User: What chemical problem does this site on a VapC family toxin from Cytophagales pose for a nanobody?

The target sequence is: MGTAYLLDTNAISKGLRGLFSEDGLAFFRSVVDTEANFSVITRIELLGFNPEDSKTEQTFQLFISEGYEYELTEEIVQATINLRKTVKIKLPDAIIAATALVHKMTLVSDNDTDFLRVPKLKYVNPARL

The starting nanobody is: QVQLQESGGGLVQAGGSLRLSCAAAGRTDSIVYMGWFRQAPGKEREFVGTMLWLGGFTYYADSVKGRFIISRDNAKNTVYLQMNSLKPEDTAVYYCAAKEGLRLLSGNYDYWGQGTQVTVSS

Modelled complex:
Amino acid sequence: MGTAYLLDTNAISKGLRGLFSEDGLAFFRSVVDTEANFSVITRIELLGFNPEDSKTEQTFQLFISEGYEYELTEEIVQATINLRKTVKIKLPDAIIAATALVHKMTLVSDNDTDFLRVPKLKYVNPARL
Amino acid sequence: QVQLQESGGGLVQAGGSLRLSCAAAGRTDSIVYMGWFRQAPGKEREFVGTMLWLGGFTYYADSVKGRFIISRDNAKNTVYLQMNSLKPEDTAVYYCAAKEGLRLLSGNYDYWGQGTQVTVSS
Repeated sequence: MGTAYLLDTNAISKGLRGLFSEDGLAFFRSVVDTEANFSVITRIELLGFNPEDSKTEQTFQLFISEGYEYELTEEIVQATINLRKTVKIKLPDAIIAATALVHKMTLVSDNDTDFLRVPKLKYVNPARL
Repeated sequence: QVQLQESGGGLVQAGGSLRLSCAAAGRTDSIVYMGWFRQAPGKEREFVGTMLWLGGFTYYADSVKGRFIISRDNAKNTVYLQMNSLKPEDTAVYYCAAKEGLRLLSGNYDYWGQGTQVTVSS
């Protein structure tokens, strides 16, 4: 059993749109081919965005349908509460970080500013590969 | 339903170039990958390369990396295979294929063209 990855909205959007370097895209593809995990918050953000074309929307919907969604459980709620007491981080990002911490996953994101501050969070930014 | 039609096959001398086309018709908005396979006589069908339609990211078999280039024309729902530095071992029937799922390593391609012959002579 290898490393499990949790992807945030920007990592998914950029990965599917080809907006990383060759190494970043190769990494993204390997995650999608193995197991793409995401928070219910990520589904809301990804599909709540109104893209300009139907191909983008359909591809995002397909990603959600093929991946594994993590719901906002009581354990994640408590972890989010505790995290926000110690780190200045917006609520959606706090939930995503807490989900990764609770489930011992490595977070895949391009938001270094917020996520590098989270203690014990394993983190990969495909843009820096 | 998606229908795929290849064109551009033919006879070419070793070292030469050839461009294949694959036009998609029907319910094409469901396509996630469009790509190419080939089958030489007496051999199993082998993967050549594919493109993730949304972002244009491409994947190639090692045997063709650096020599073959996949490109597309979004307006025509068409994918191209530019084959350069052709070798006799590239001789095969080339098939266009389309896939509706995001995972390349699992699941088969869902739609296939009829194939176009490419023959590379010494």

Model: The site is mostly helical and mixes greasy side chains (L16, L62, F63) with positive (R29, K55) and negative ones (D33, E66). A binder has to cover the first group while accommodating both charges. All structures and binding changes here are computed, and no measurement confirms them. Numbering is sequential along each chain, with no antibody scheme.

User: Might the L52Y mutant be expected to bind more poorly than the start?

Model: No, it should bind better. In CDR2, L52 rests against target L16. Tyrosine keeps that contact and adds a hydrogen bond to the L16 backbone, a plausible source of the gain. Binder Y33 also picks up a hydrogen bond to target R29, while binder Y59 loses its contact there. This becomes the parent sequence.

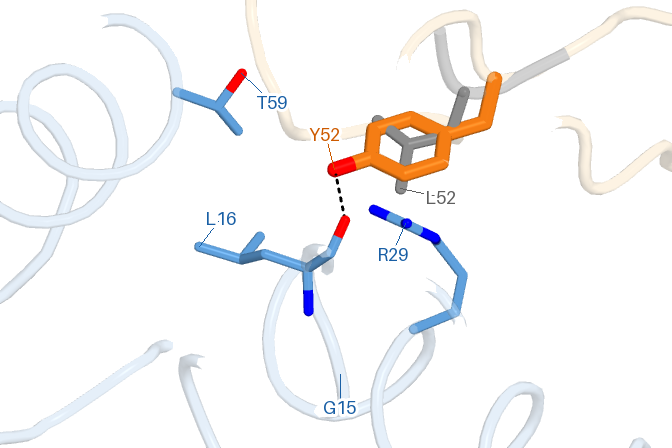
L52Y near target L16 and R29, with the old side chain gray, the new one orange and target residues blue. The close-ups each come from a single predicted structure, whose polar contacts are dashed; only those that persist from model to model count as bonds in the text.

User: Can Y52D+L102Y out-bind the parent sequence?

Model: No, it is predicted to fall far short, with no reliable docking. The swaps remove Y52's ring and enlarge CDR3's L102, which nestles among target L16, L62 and F63. Either could be responsible.

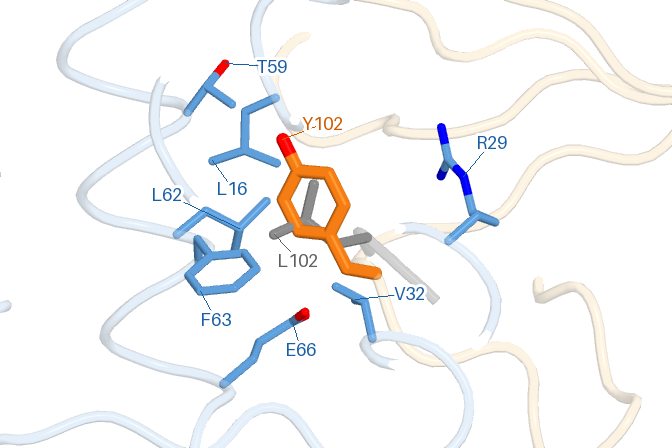
L102Y with target L16, L62, F63 and E66.

User: What happens to binding with I31P+G101D?

Model: Predicted binding stays put, so neither swap is kept. The binder shifts, and the backbone hydrogen bonds from CDR1 positions 29 and 31 to target K55 disappear. In CDR3, D101 brings a negative charge near target E66, which G101 only grazes. These contacts don't explain the tie.

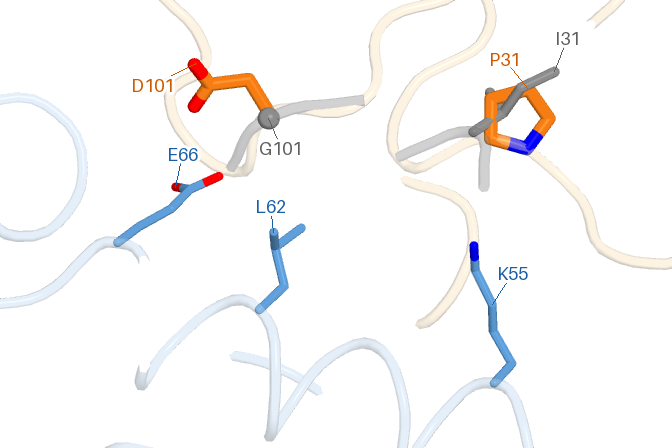
I31P+G101D with target K55, L62 and E66.

User: Is L104F bad news for binding?

Model: No, the prediction is neutral, and the parent sequence stands. This CDR3 position hydrogen-bonds to target D33 through its backbone, which leucine and phenylalanine do alike.

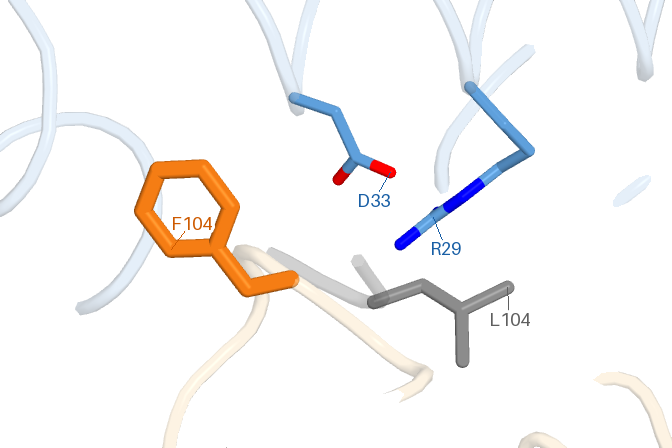
L104F with target R29 and D33.

User: How would you rate L102W+L104R?

Model: Very harmful, most likely, and no trustworthy complex emerges. Tryptophan may be too bulky for L102's place against target L62 and F63, but the new charge at 104, whose backbone holds target D33 in the parent sequence, could also matter.

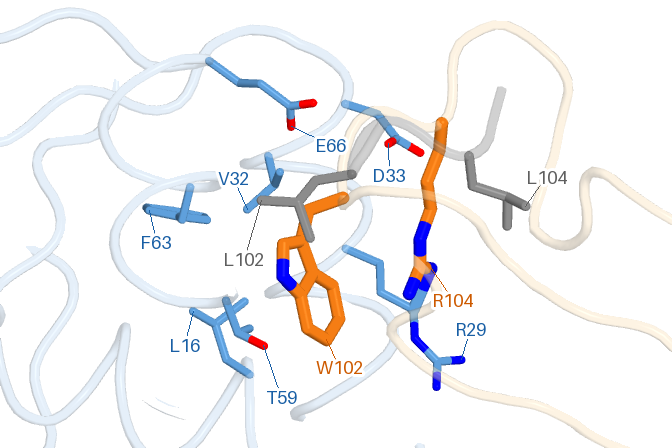
L102W+L104R with target L16, D33, F63 and E66.

User: If Y33F+R103T were the only difference from the parent sequence, would binding remain the same?

Model: No, it is predicted to drop sharply. In CDR1, F33 lacks the hydroxyl and loses the hydrogen bond to target R29. In CDR3, T103 settles against target D33, which R103 only skims. The lost bond is a reasonable suspect, though the swaps are not separated.

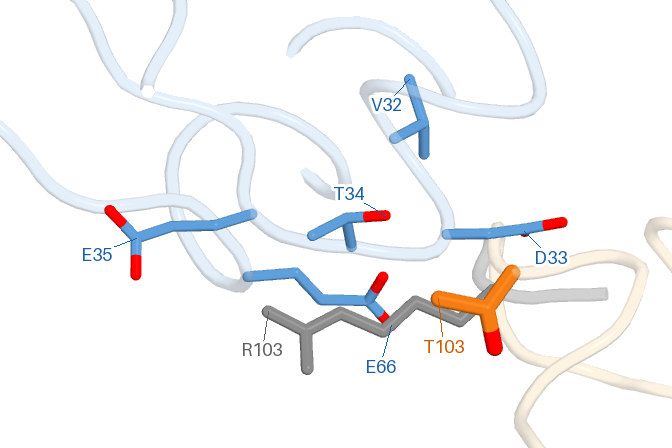
R103T with target V32, D33, T34 and E66.

User: Might L54E+G101V be expected to bind more poorly?

Model: Yes, far more poorly. CDR2's L54 lies against target R17, T56 and T59, and G101 sits by L62 and E66. The mutant docks differently, with neither new residue keeping a stable contact. Charge at 54 or branching at 101 may be the cause.

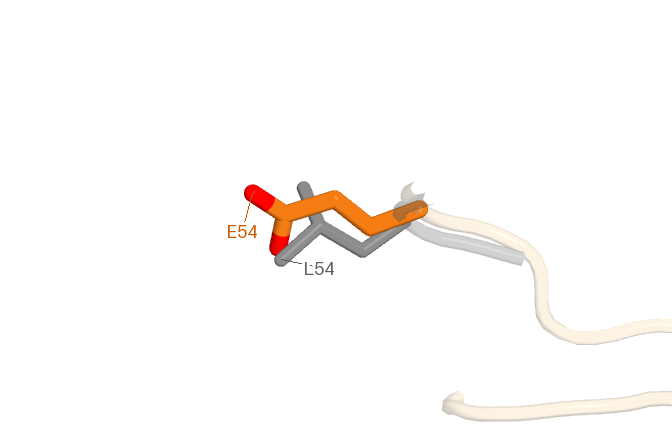
L54E with the old binder laid onto the new pose and no target residue near enough to draw.

User: Can G101E out-bind the parent sequence?

Model: No, it falls far short in the predictions and cannot be placed reliably. Glutamate may crowd target L62 and repel E66. Charge alone is a doubtful explanation, since the mutant carrying the shorter D101 ties.

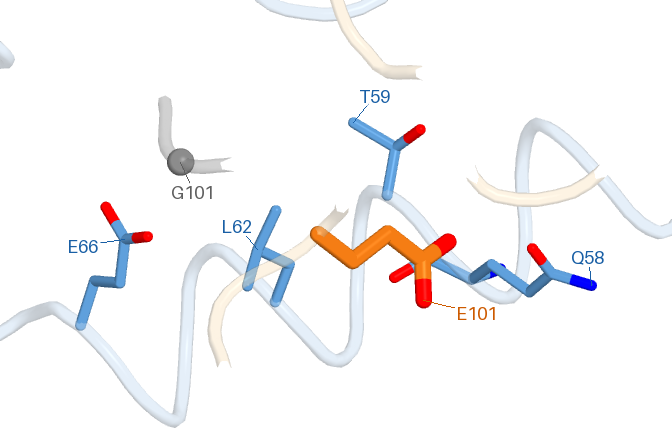
G101E laid onto the earlier pose, with target L62 and E66.

User: What happens to binding with G101S?

Model: Predicted binding increases. Where glycine hardly reaches target E66, serine makes a hydrogen bond to it. A small hydroxyl side chain seems to supply a donor without crowding. S101 joins Y52 in the parent sequence.

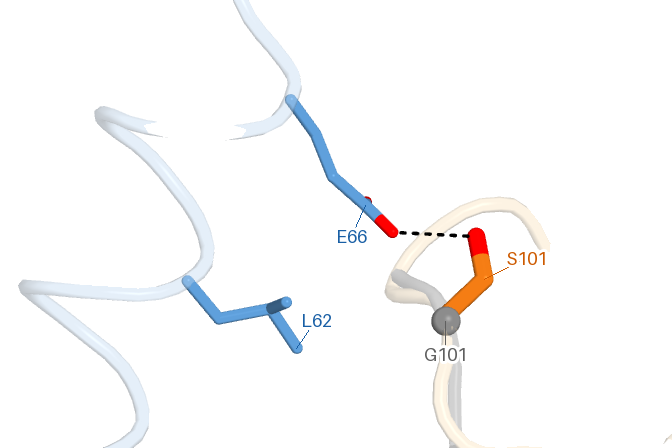
G101S with target L62 and E66.

User: Is S101K bad news for binding?

Model: Yes, predicted binding suffers badly. Lysine could in principle pair with target E66, but the binder docks another way and K101 finds no lasting partner. Serine's hydrogen bond is gone. As with glutamate, length may be the problem.

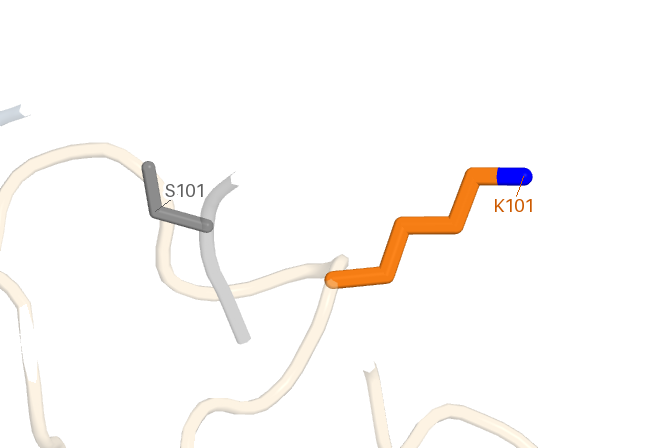
S101K with the old binder laid onto the new pose and no target residue near enough to draw.

User: How would you rate D29G?

Model: Neutral, most likely, so binder D29 stays. Its hydrogen bond to target K55 comes from the backbone and survives with glycine, suggesting that the acidic side chain adds little.

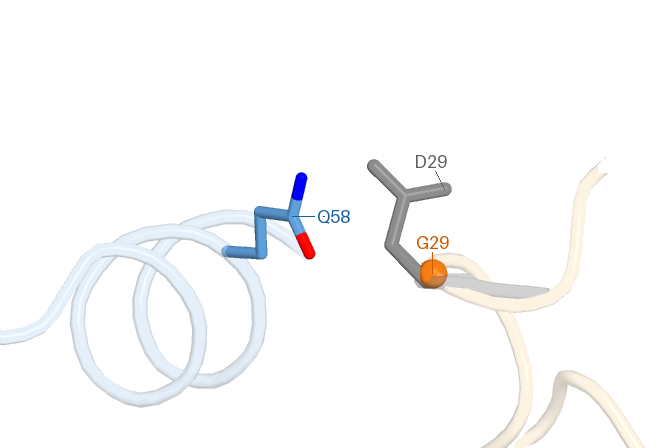
D29G with target Q58.

User: With W53E+L105Y as the only difference, would binding remain the same?

Model: No, it is predicted to increase, and both swaps enter the parent sequence. CDR2 position 53 only brushes target K55 before and after. In CDR3, Y105 keeps the backbone hydrogen bond to target D33 but loses leucine's snug contact with it. Binder Y52 gains contact with target R29 as binder L104 loses it. Glutamate might suit nearby K55, but the contacts give no clear explanation, and neither swap can take the credit.

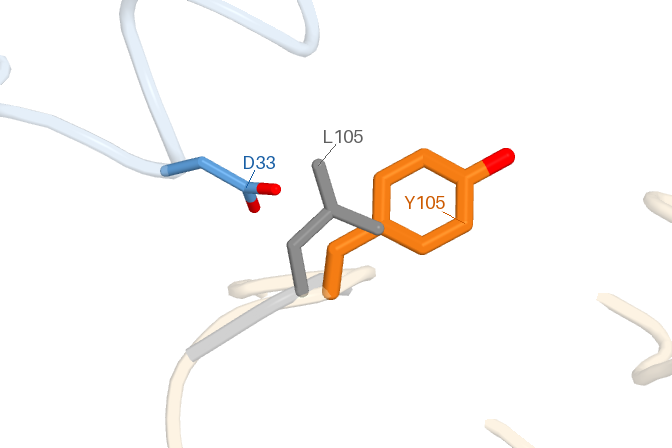
L105Y with target D33.

User: Might Y52R be expected to bind more poorly?

Model: Yes, much more poorly. Arginine still touches target L16 and hydrogen-bonds to its backbone, but it loses contact with target R29, as does the hydrogen bond from binder Y33. New contacts from binder F57, Y59 and S106 do not make up for it. A positive charge beside R29 is probably unwelcome.

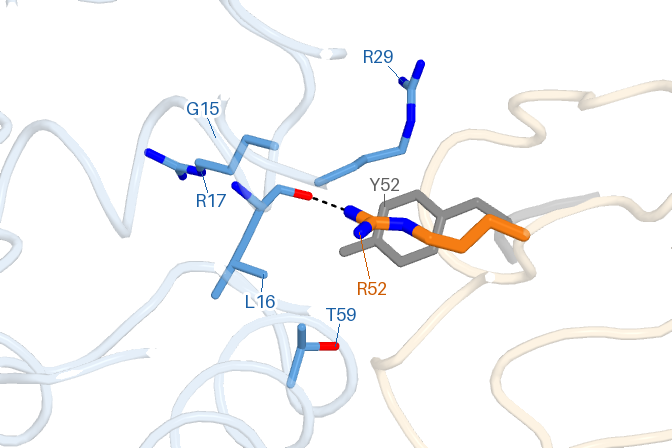
Y52R with target L16, R17 and R29.

User: Can Y59K+Y105F out-bind the parent sequence?

Model: No, it is expected to fall far short, and its docking is uncertain. CDR2's Y59 lies just within reach of target R29, so lysine there may be repelled. Y105 holds target D33 through its backbone, which phenylalanine could also do, but a role for the missing hydroxyl cannot be excluded.

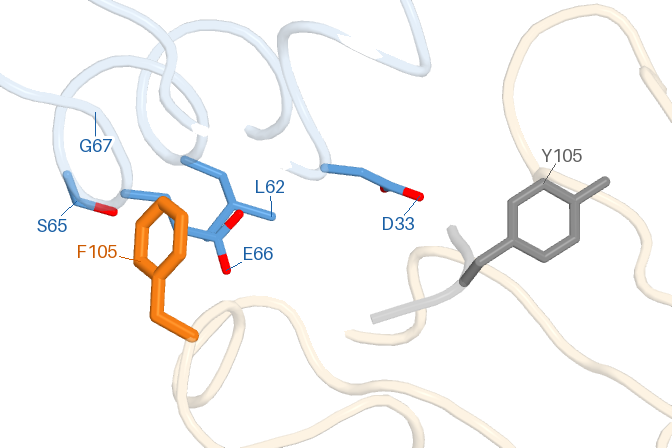
Y105F laid onto the earlier pose, with target D33, S65 and E66.

User: What happens to binding with L102I?

Model: Predicted binding decreases. Isoleucine keeps target L62, F63 and the backbone hydrogen bond to E66, but gives up L16 while leaning on V32 and E66. Its branch nearer the backbone may fit this greasy patch less well.

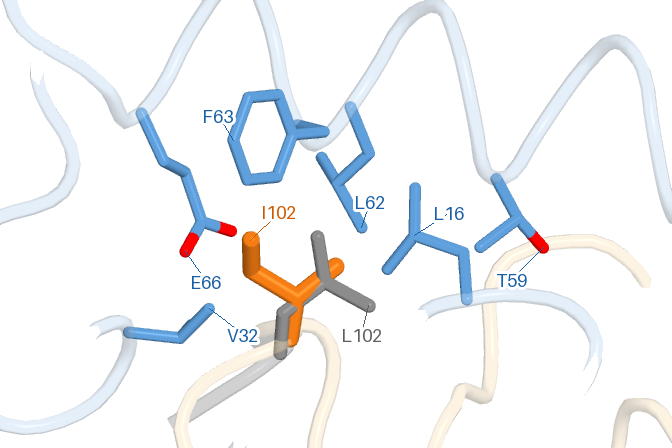
L102I with target L16, V32, L62, F63 and E66.

User: Is L54S bad news for binding?

Model: Yes, predicted binding suffers. Leucine spans target R17, K55, T56 and T59, whereas serine only grazes K55 and T59. It is probably too short to cover their nonpolar portions, and a new backbone hydrogen bond from binder S106 to target D33 does not compensate.

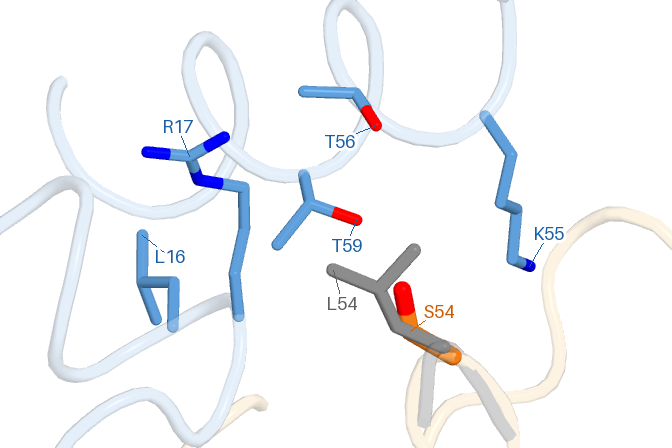
L54S with target R17, K55, T56 and T59.

User: Which design comes out best overall?

Model: The one with L52Y+W53E+G101S+L105Y. It is predicted to bind far better than the start, with a confidently modelled interface.

Its sequence is: QVQLQESGGGLVQAGGSLRLSCAAAGRTDSIVYMGWFRQAPGKEREFVGTMYELGGFTYYADSVKGRFIISRDNAKNTVYLQMNSLKPEDTAVYYCAAKESLRLYSGNYDYWGQGTQVTVSS

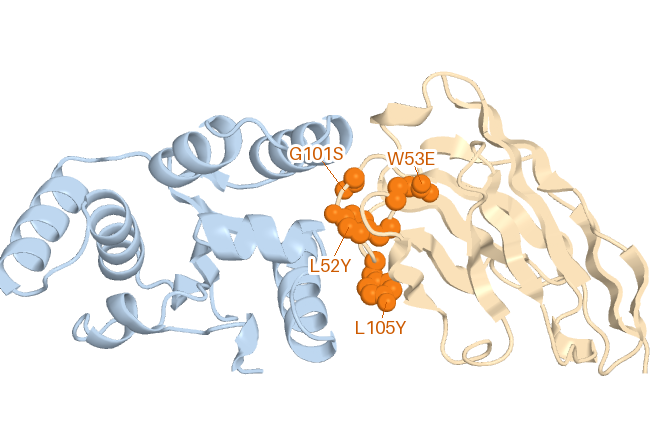
The final complex, with the target pale blue, the binder pale orange and the changed side chains as orange spheres.

User: What does this target want from a binder?

Model: The predictions favor leucine at binder 102 against target L16, L62 and F63, and leucine at 54 across target R17, K55, T56 and T59. They favor tyrosine at 52 for L16 and its backbone, and a small donor, serine, at 101 for target E66. Binder Y33's bond to target R29 also looks worth keeping.

Binder 29 and 31 hold target K55, and 104 and 105 hold target D33, through backbone atoms, and 29 and 104 each tolerate a different side chain. E53 and Y105 are supported only as a pair.

The predictions argue against long charged side chains at 101, arginine at 52, serine at 54 and isoleucine at 102. Aromatics at 102 and lysine at 59 also look risky, though each appears only alongside another swap.